Substitutions in a minibinder against a GDSL-type esterase/lipase

The target was an Actinomycetes protein of the GDSL-type esterase/lipase family, possibly a single domain of it: MPARLKKVRQDYDRMLEVLHERAPHAKILAVGHPTVIPRDTSSCDFGDLTQFGTITQGNLERLRDDVLEPLNKAISDSTGTQDAADFVDIHASSRNHSVCDDSKWVEGFVTLPDRLSFVHPNALGHRNAADHVEEAMLNTIS

The starting binder had 72 residues: MSWEEIFDELDEREPKTDEEVAEALAEILREHGVAVEPLYIEGKLKEILFISEDGSSFHVILVYKSEDYLRN

Predicted structure:
Amino acid sequence: MPARLKKVRQDYDRMLEVLHERAPHAKILAVGHPTVIPRDTSSCDFGDLTQFGTITQGNLERLRDDVLEPLNKAISDSTGTQDAADFVDIHASSRNHSVCDDSKWVEGFVTLPDRLSFVHPNALGHRNAADHVEEAMLNTIS
Amino acid sequence: MSWEEIFDELDEREPKTDEEVAEALAEILREHGVAVEPLYIEGKLKEILFISEDGSSFHVILVYKSEDYLRN
Repeated sequence: MPARLKKVRQDYDRMLEVLHERAPHAKILAVGHPTVIPRDTSSCDFGDLTQFGTITQGNLERLRDDVLEPLNKAISDSTGTQDAADFVDIHASSRNHSVCDDSKWVEGFVTLPDRLSFVHPNALGHRNAADHVEEAMLNTIS
Repeated sequence: MSWEEIFDELDEREPKTDEEVAEALAEILREHGVAVEPLYIEGKLKEILFISEDGSSFHVILVYKSEDYLRN
């Protein structure tokens, strides 16, 4: 496990603990990350600045498998340790809406040209996340 | 950014309710240069979305009963 992922997990654990201590009557919804990189990276246009630019296909797959998906799993695992928290999964529902898909819900590097950002959901991605959050909120209020 | 520093600043503000905690946290994160996109429903803060400087995003939503819900 890379040291950065361990730090993220520890920070997430601490954040959930403190939030519950400070807001003990609140339910915490921890929202995961949407799908950014497709399962079939051959659908990507390598070299395209609106997607992943000069990142190679092999490095893109390593980024997906060794960083992004483990990061989402770390968040999910962390929420499982806190009784007041629930994980909202938006990765599975966005599987066909990656940066490389025609109907993308996330933008690539060009979305923030003066500051390189790895992932930014677009309006459709925000709507999908909001729908899943609303479902989770309705389950909590009852 | 140090989460311990942020939580110490939260405690210094002595929030009394879950809503006050959420509002204070959003204010503190913005003061530290974290991009915070709050969601307000009926004038109450319901969601805090923030993006760390290293490109990791923590999406955390506090679901609480507002005073307005309790009065209705």

The binder's third strand paired with the target strand running from Lys27 to Val31. Its first two helices lay against the target helix bearing Asp11, Val18 and Arg22, and the loop that follows. All structures and binding effects here came from calculation, not experiment.

The first mutant, V63I, was level with the start in silico and was not kept. Binder Val63 had paired with the backbone of target Lys27 and touched Leu29 and Met137. Isoleucine preserves the branched, strand-friendly shape, but the mutant could not be docked reliably, leaving its contacts unknown.

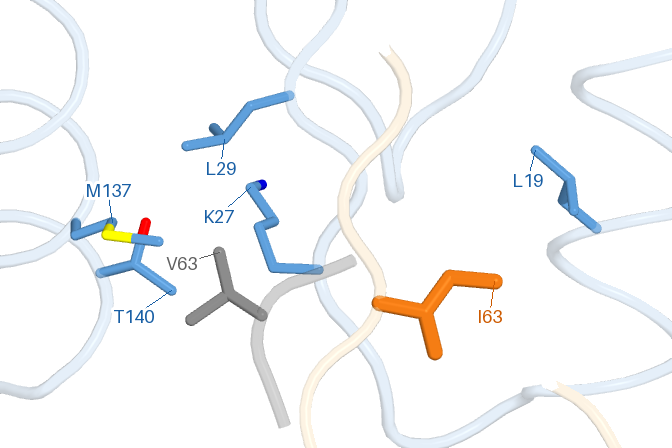
V63I overlaid on the earlier pose near target Lys27, Leu29 and Met137, with the old side chain gray, the new one orange and target residues blue. Only one of the repeated predictions is pictured each time, with dashes for its possible hydrogen bonds; the discussion ignores those that don't recur across predictions.

With D18L, predicted binding was weaker. Binder Asp18, in the second helix, had hydrogen-bonded to the backbone of target His25 and Ala26. No dependable pose emerged, but a leucine side chain cannot make such bonds, which probably explains the loss.

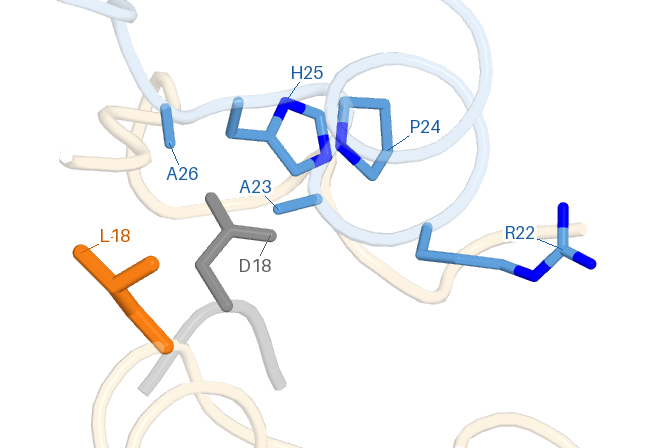
D18L overlaid on the earlier pose beside target Ala23, His25 and Ala26.

I61R made no appreciable difference to predicted binding, and the start remained the running best. Binder Ile61, in the pairing strand, had rested against target Val31 and Val133. A charge would seem ill suited there, and with the mutant's placement uncertain, the tolerance went unexplained.

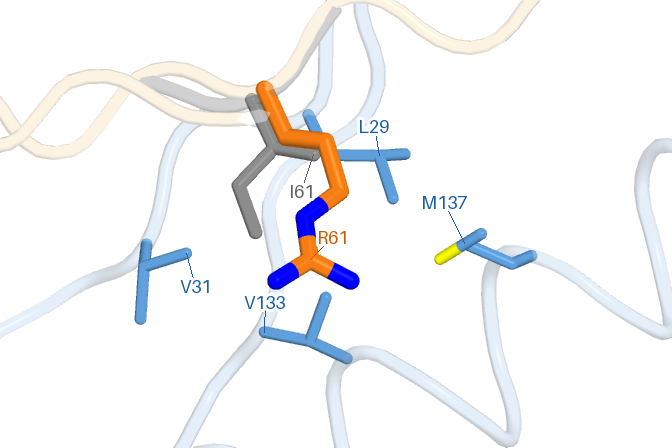
I61R with target Leu29, Val31 and Val133.

S2N/S57L/V60I outperformed the start in silico and became the running best. Binder position 2 made no lasting contact either way, and Leu57 kept the serine's backbone hydrogen bond to target His33. Ile60 reached target Tyr12 as well as Met15, while binder Trp3 gained a hydrogen bond to target Asp11. Fuller hydrophobic packing at 60 was a plausible contributor, though no substitution was tested alone.

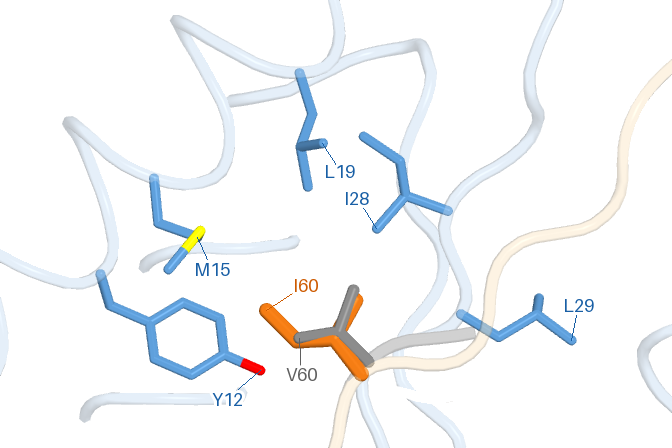
V60I with target Tyr12, Met15 and Leu19.

E53D/F58Q/Y69F was expected to be a weaker binder than the new running best. Binder Phe58 had sat among target Val8, Tyr12 and Ile75, whereas glutamine found no stable partner, and the pose shifted. Position 53 had only grazed the target, and Phe69 still met target Ile141, so losing the ring at 58 was the likeliest cause.

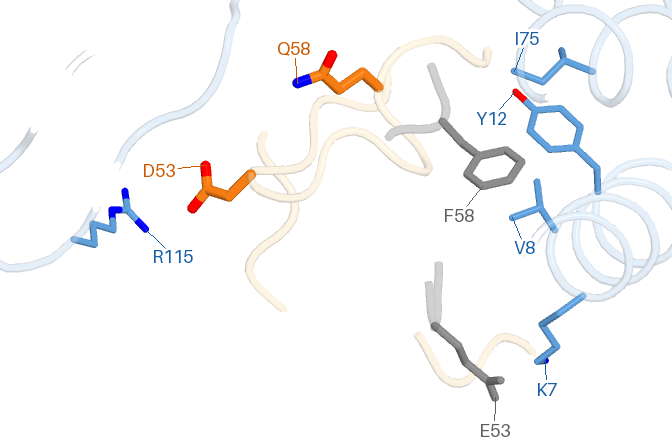
F58Q and E53D with target Lys7, Val8, Tyr12 and Ile75.

Predicted binding fell sharply with L29I/I60V/K65F. Binder Leu29 and Ile60 had both contacted target Met15, and binder Lys65 had paired with the backbone of target His25. Trimming or reshaping two side chains around one methionine may have loosened the fit, but without a credible pose the blame could not be divided.

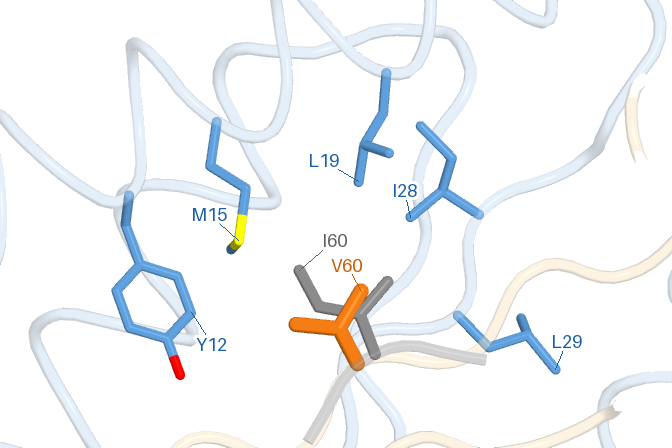
I60V with target Tyr12, Met15 and Leu19.

F7N/L25W/S56L roughly matched the running best in silico and was set aside. In the binder's first helix, Asn7 hydrogen-bonded to target Arg22, which the phenylalanine had leaned against. Binder Trp25 traded target Val18 for Met15, and Leu56 traded target Leu71 for Val8. These exchanges may have cancelled out.

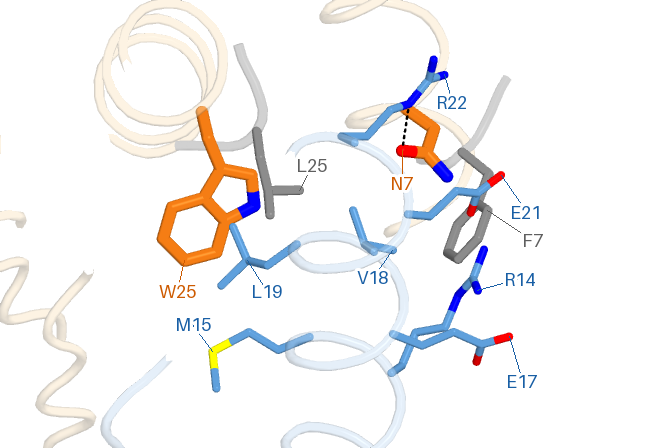
F7N and L25W with target Met15, Val18, Leu19 and Arg22.

V21I/H59M/I60Y was much less likely to bind, by the model. Binder Val21 had fitted against target Arg22 and Ala23, His59 against target Val31, and Ile60 against target Tyr12 and Met15. Larger side chains at 21 and 60 could have crowded the interface, although no reliable complex was available to check.

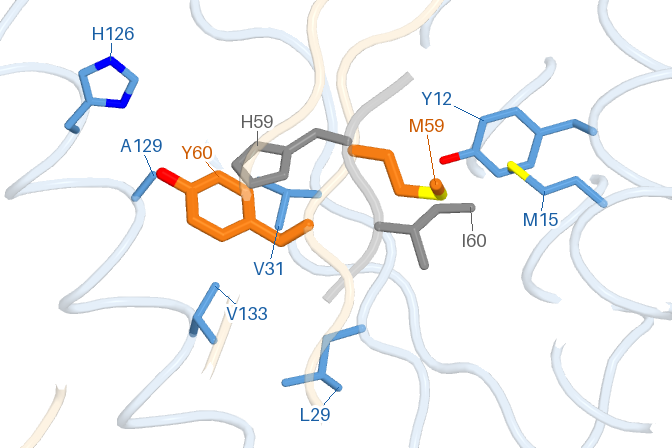
I60Y and H59M with target Tyr12, Met15 and Val31.

W3Y/D11Q/D18L underperformed in silico. It replaced three hydrogen-bonding residues of the binder: Trp3, bonded to target Asp11; Asp11, salt-bridged to target Arg22; and Asp18, bonded to the target loop. The pose was uncertain, and since D18L had already hurt alone, little could be concluded about the other two.

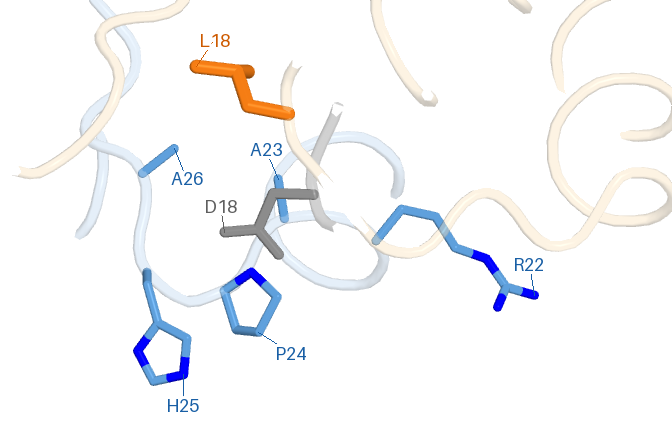
D18L with target Ala23, His25 and Ala26.

For V21Y alone, predicted binding was far weaker. Binder Val21 had been tucked against target Arg22 and Ala23, at the end of their helix. The mutant had no trustworthy placement, but the simplest reading was that a tyrosine ring did not fit where a valine had.

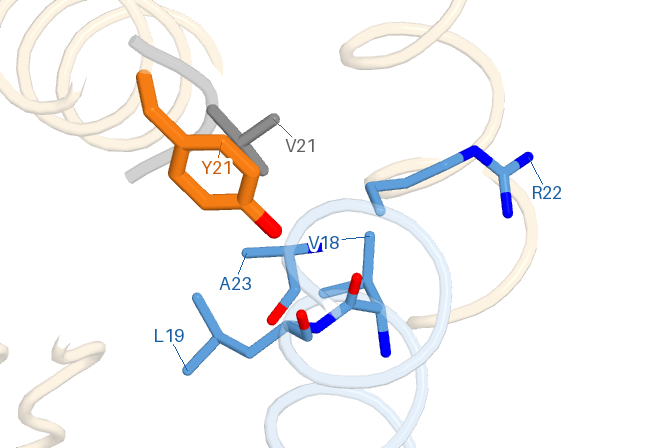
V21Y overlaid on the earlier pose near target Arg22 and Ala23.

F58Y was expected to be a stronger binder and became the running best. The ring kept target Tyr12, left Val8 and Ile75, and picked up Met15. As the pose shifted, binder Leu57 reached target Val8 and binder Ile41 reached target Met137, while binder Trp3 lost its bond to target Asp11. No hydrogen bond was seen for the added hydroxyl, so the benefit may have come from repacking.

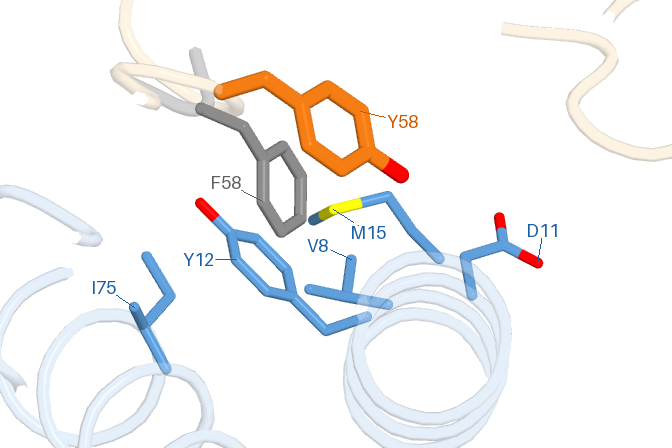
F58Y with target Val8, Tyr12, Met15 and Ile75.

F50Y/S56Y/V63K underperformed badly in silico. Binder position 50 stayed clear of the target, while Tyr56 lay against target Val8, Leu71 and Leu116. Binder Lys63 kept the strand pairing but exchanged target Leu29 for Lys27 and Met137. The pose moved, and binder Leu57 lost target Val8 and a backbone bond to Tyr12. Bulk at 56 or a charge beside the target lysine could have been responsible.

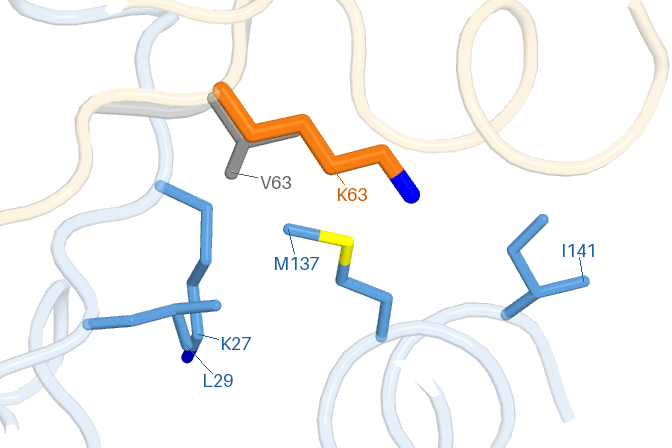
V63K with target Lys27, Leu29 and Met137.

Y58F/H59N/I61V was also expected to be a far weaker binder. Binder Phe58 touched target Tyr12 but not Met15, and Asn59 kept its backbone pairing with target Val31 but no longer packed against it. Binder Val61 preserved the isoleucine's contacts, while Leu57 again lost target Val8 and Tyr12. The strand thus stayed paired, with thinner packing around it.

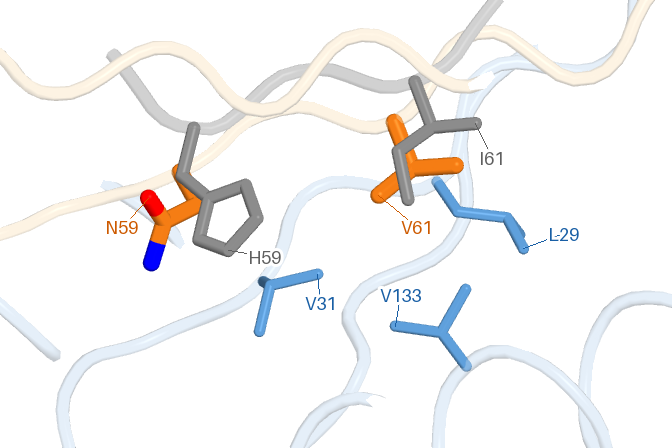
I61V and H59N with target Leu29, Val31 and Val133.

Y58F/I61V/D68K left predicted binding essentially unchanged and was not adopted. In a shifted pose, binder Phe58 covered target Asp11, Tyr12 and Met15, Val61 added target Leu29 and Met137, and Lys68 bonded to the backbone of target His25. Against that, binder Asp54 approached the like-charged target Asp11. Comparison with the previous mutant cast suspicion on H59N.

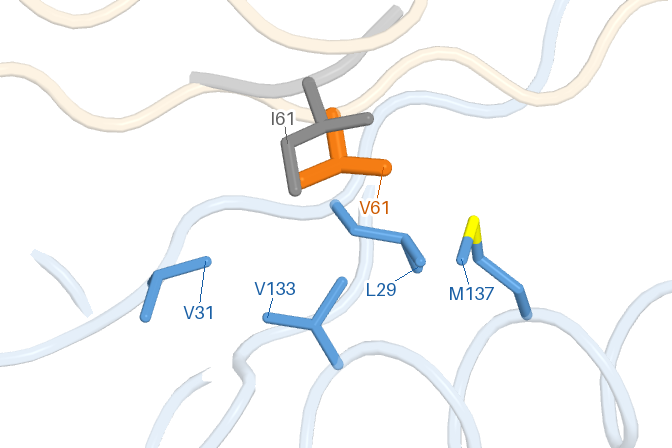
I61V with target Leu29, Val133 and Met137.

On its own, H59N was less likely to bind than the running best, by the model. The backbone pairing with target Val31 survived, but the side-chain packing did not, and neighbouring binder residues 57 and 58 lost contacts too. The histidine ring probably helped seat this stretch of strand in a way the smaller asparagine could not.

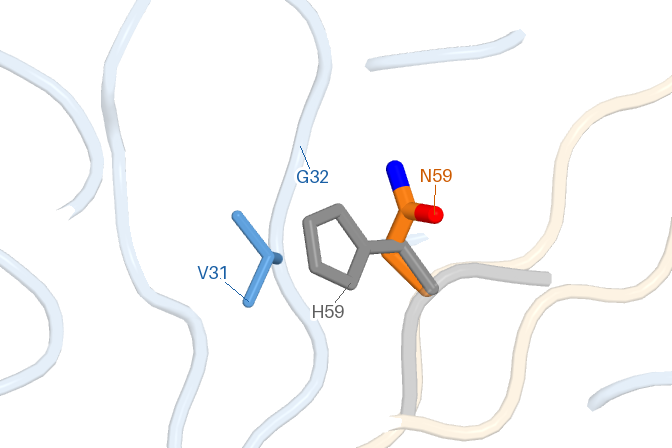
H59N with target Val31 and Gly32.

V21L/E53I/Y58F gave much weaker predicted binding, with no well-defined pose. Binder Glu53 had no persistent target contact, and Y58F had been tolerated in another combination. Enlarging binder Val21 against target Arg22 and Ala23 was therefore the leading suspect, consistent with the other substitutions there.

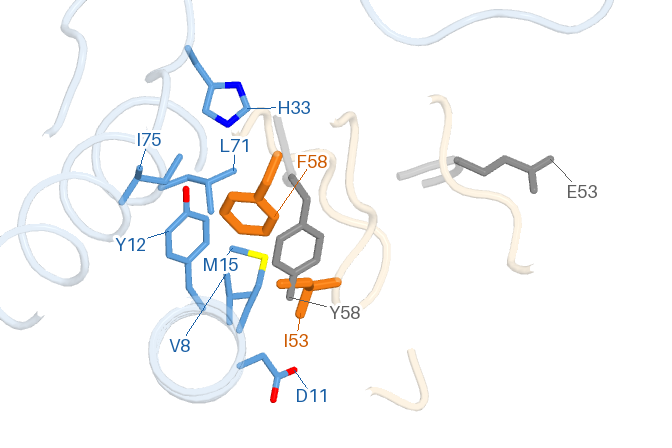
Y58F and E53I with target Asp11, Tyr12 and Met15.

S56G/Y58F/I61V outperformed the running best in silico and replaced it. Binder Gly56 only brushed target Val8, Phe58 covered target Asp11, Tyr12 and Met15, and Val61 met target Leu29 as well as Val133. The pose shifted, restoring the bond from binder Trp3 to target Asp11. Since Y58F/I61V had been neutral alongside D68K, glycine may have helped the strand settle, though leaving Asp68 intact could also have mattered.

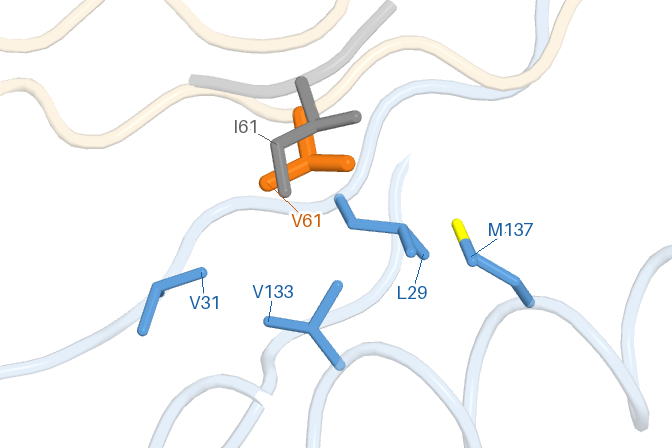
I61V with target Leu29, Val31 and Val133.

D18P/V61N/N72S was far less likely to bind, by the model, and adopted a different pose. Binder Pro18 lost the aspartate's bonds to the target loop. Binder Asn61 no longer paired with target Leu29 and merely skimmed Val31 and His126, while position 72 remained out of contact. Both ends of the interface were disturbed, so neither substitution could be singled out.

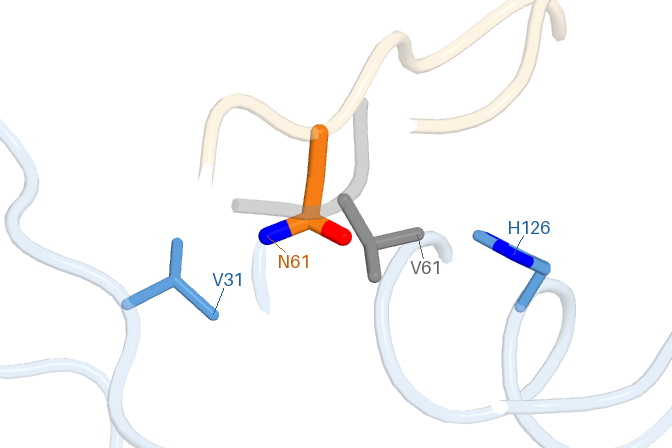
V61N near target Val31 and His126, with the old binder overlaid on the new pose.

The best design overall carried S2N/S56G/S57L/V60I/I61V, with position 58 back at phenylalanine. It had a confidently modelled interface and was expected to be a much stronger binder than the start: MNWEEIFDELDEREPKTDEEVAEALAEILREHGVAVEPLYIEGKLKEILFISEDGGLFHIVLVYKSEDYLRN

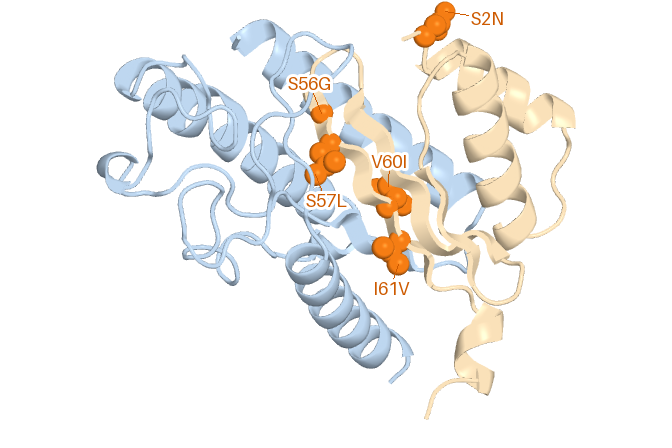
The final complex, with the target pale blue, the binder pale orange and side chains differing from the start as orange spheres.

For this target, the predictions favored a binder strand paired through positions 59, 61 and 63 with target Val31, Leu29 and Lys27. They favored histidine over asparagine at 59 and an aromatic ring at 58, against target Tyr12 and Met15. Isoleucine at 60 and valine at 61 and 63 supplied branched hydrophobic packing in the best design, although arginine at 61 had been neutral. Glycine at 56 and leucine at 57 helped only as parts of combinations, so their individual value remained open.

On the binder's helices, the predictions favored Asp18, hydrogen-bonded to the backbone of target His25 and Ala26, and a compact valine at 21. The best design also retained binder Trp3 against target Asp11, and binder Asp11 against target Arg22. The changes the model most clearly argued against were bulk at 21, leucine at 18 and asparagine at 59, with a less certain warning against giving up the ring at 58.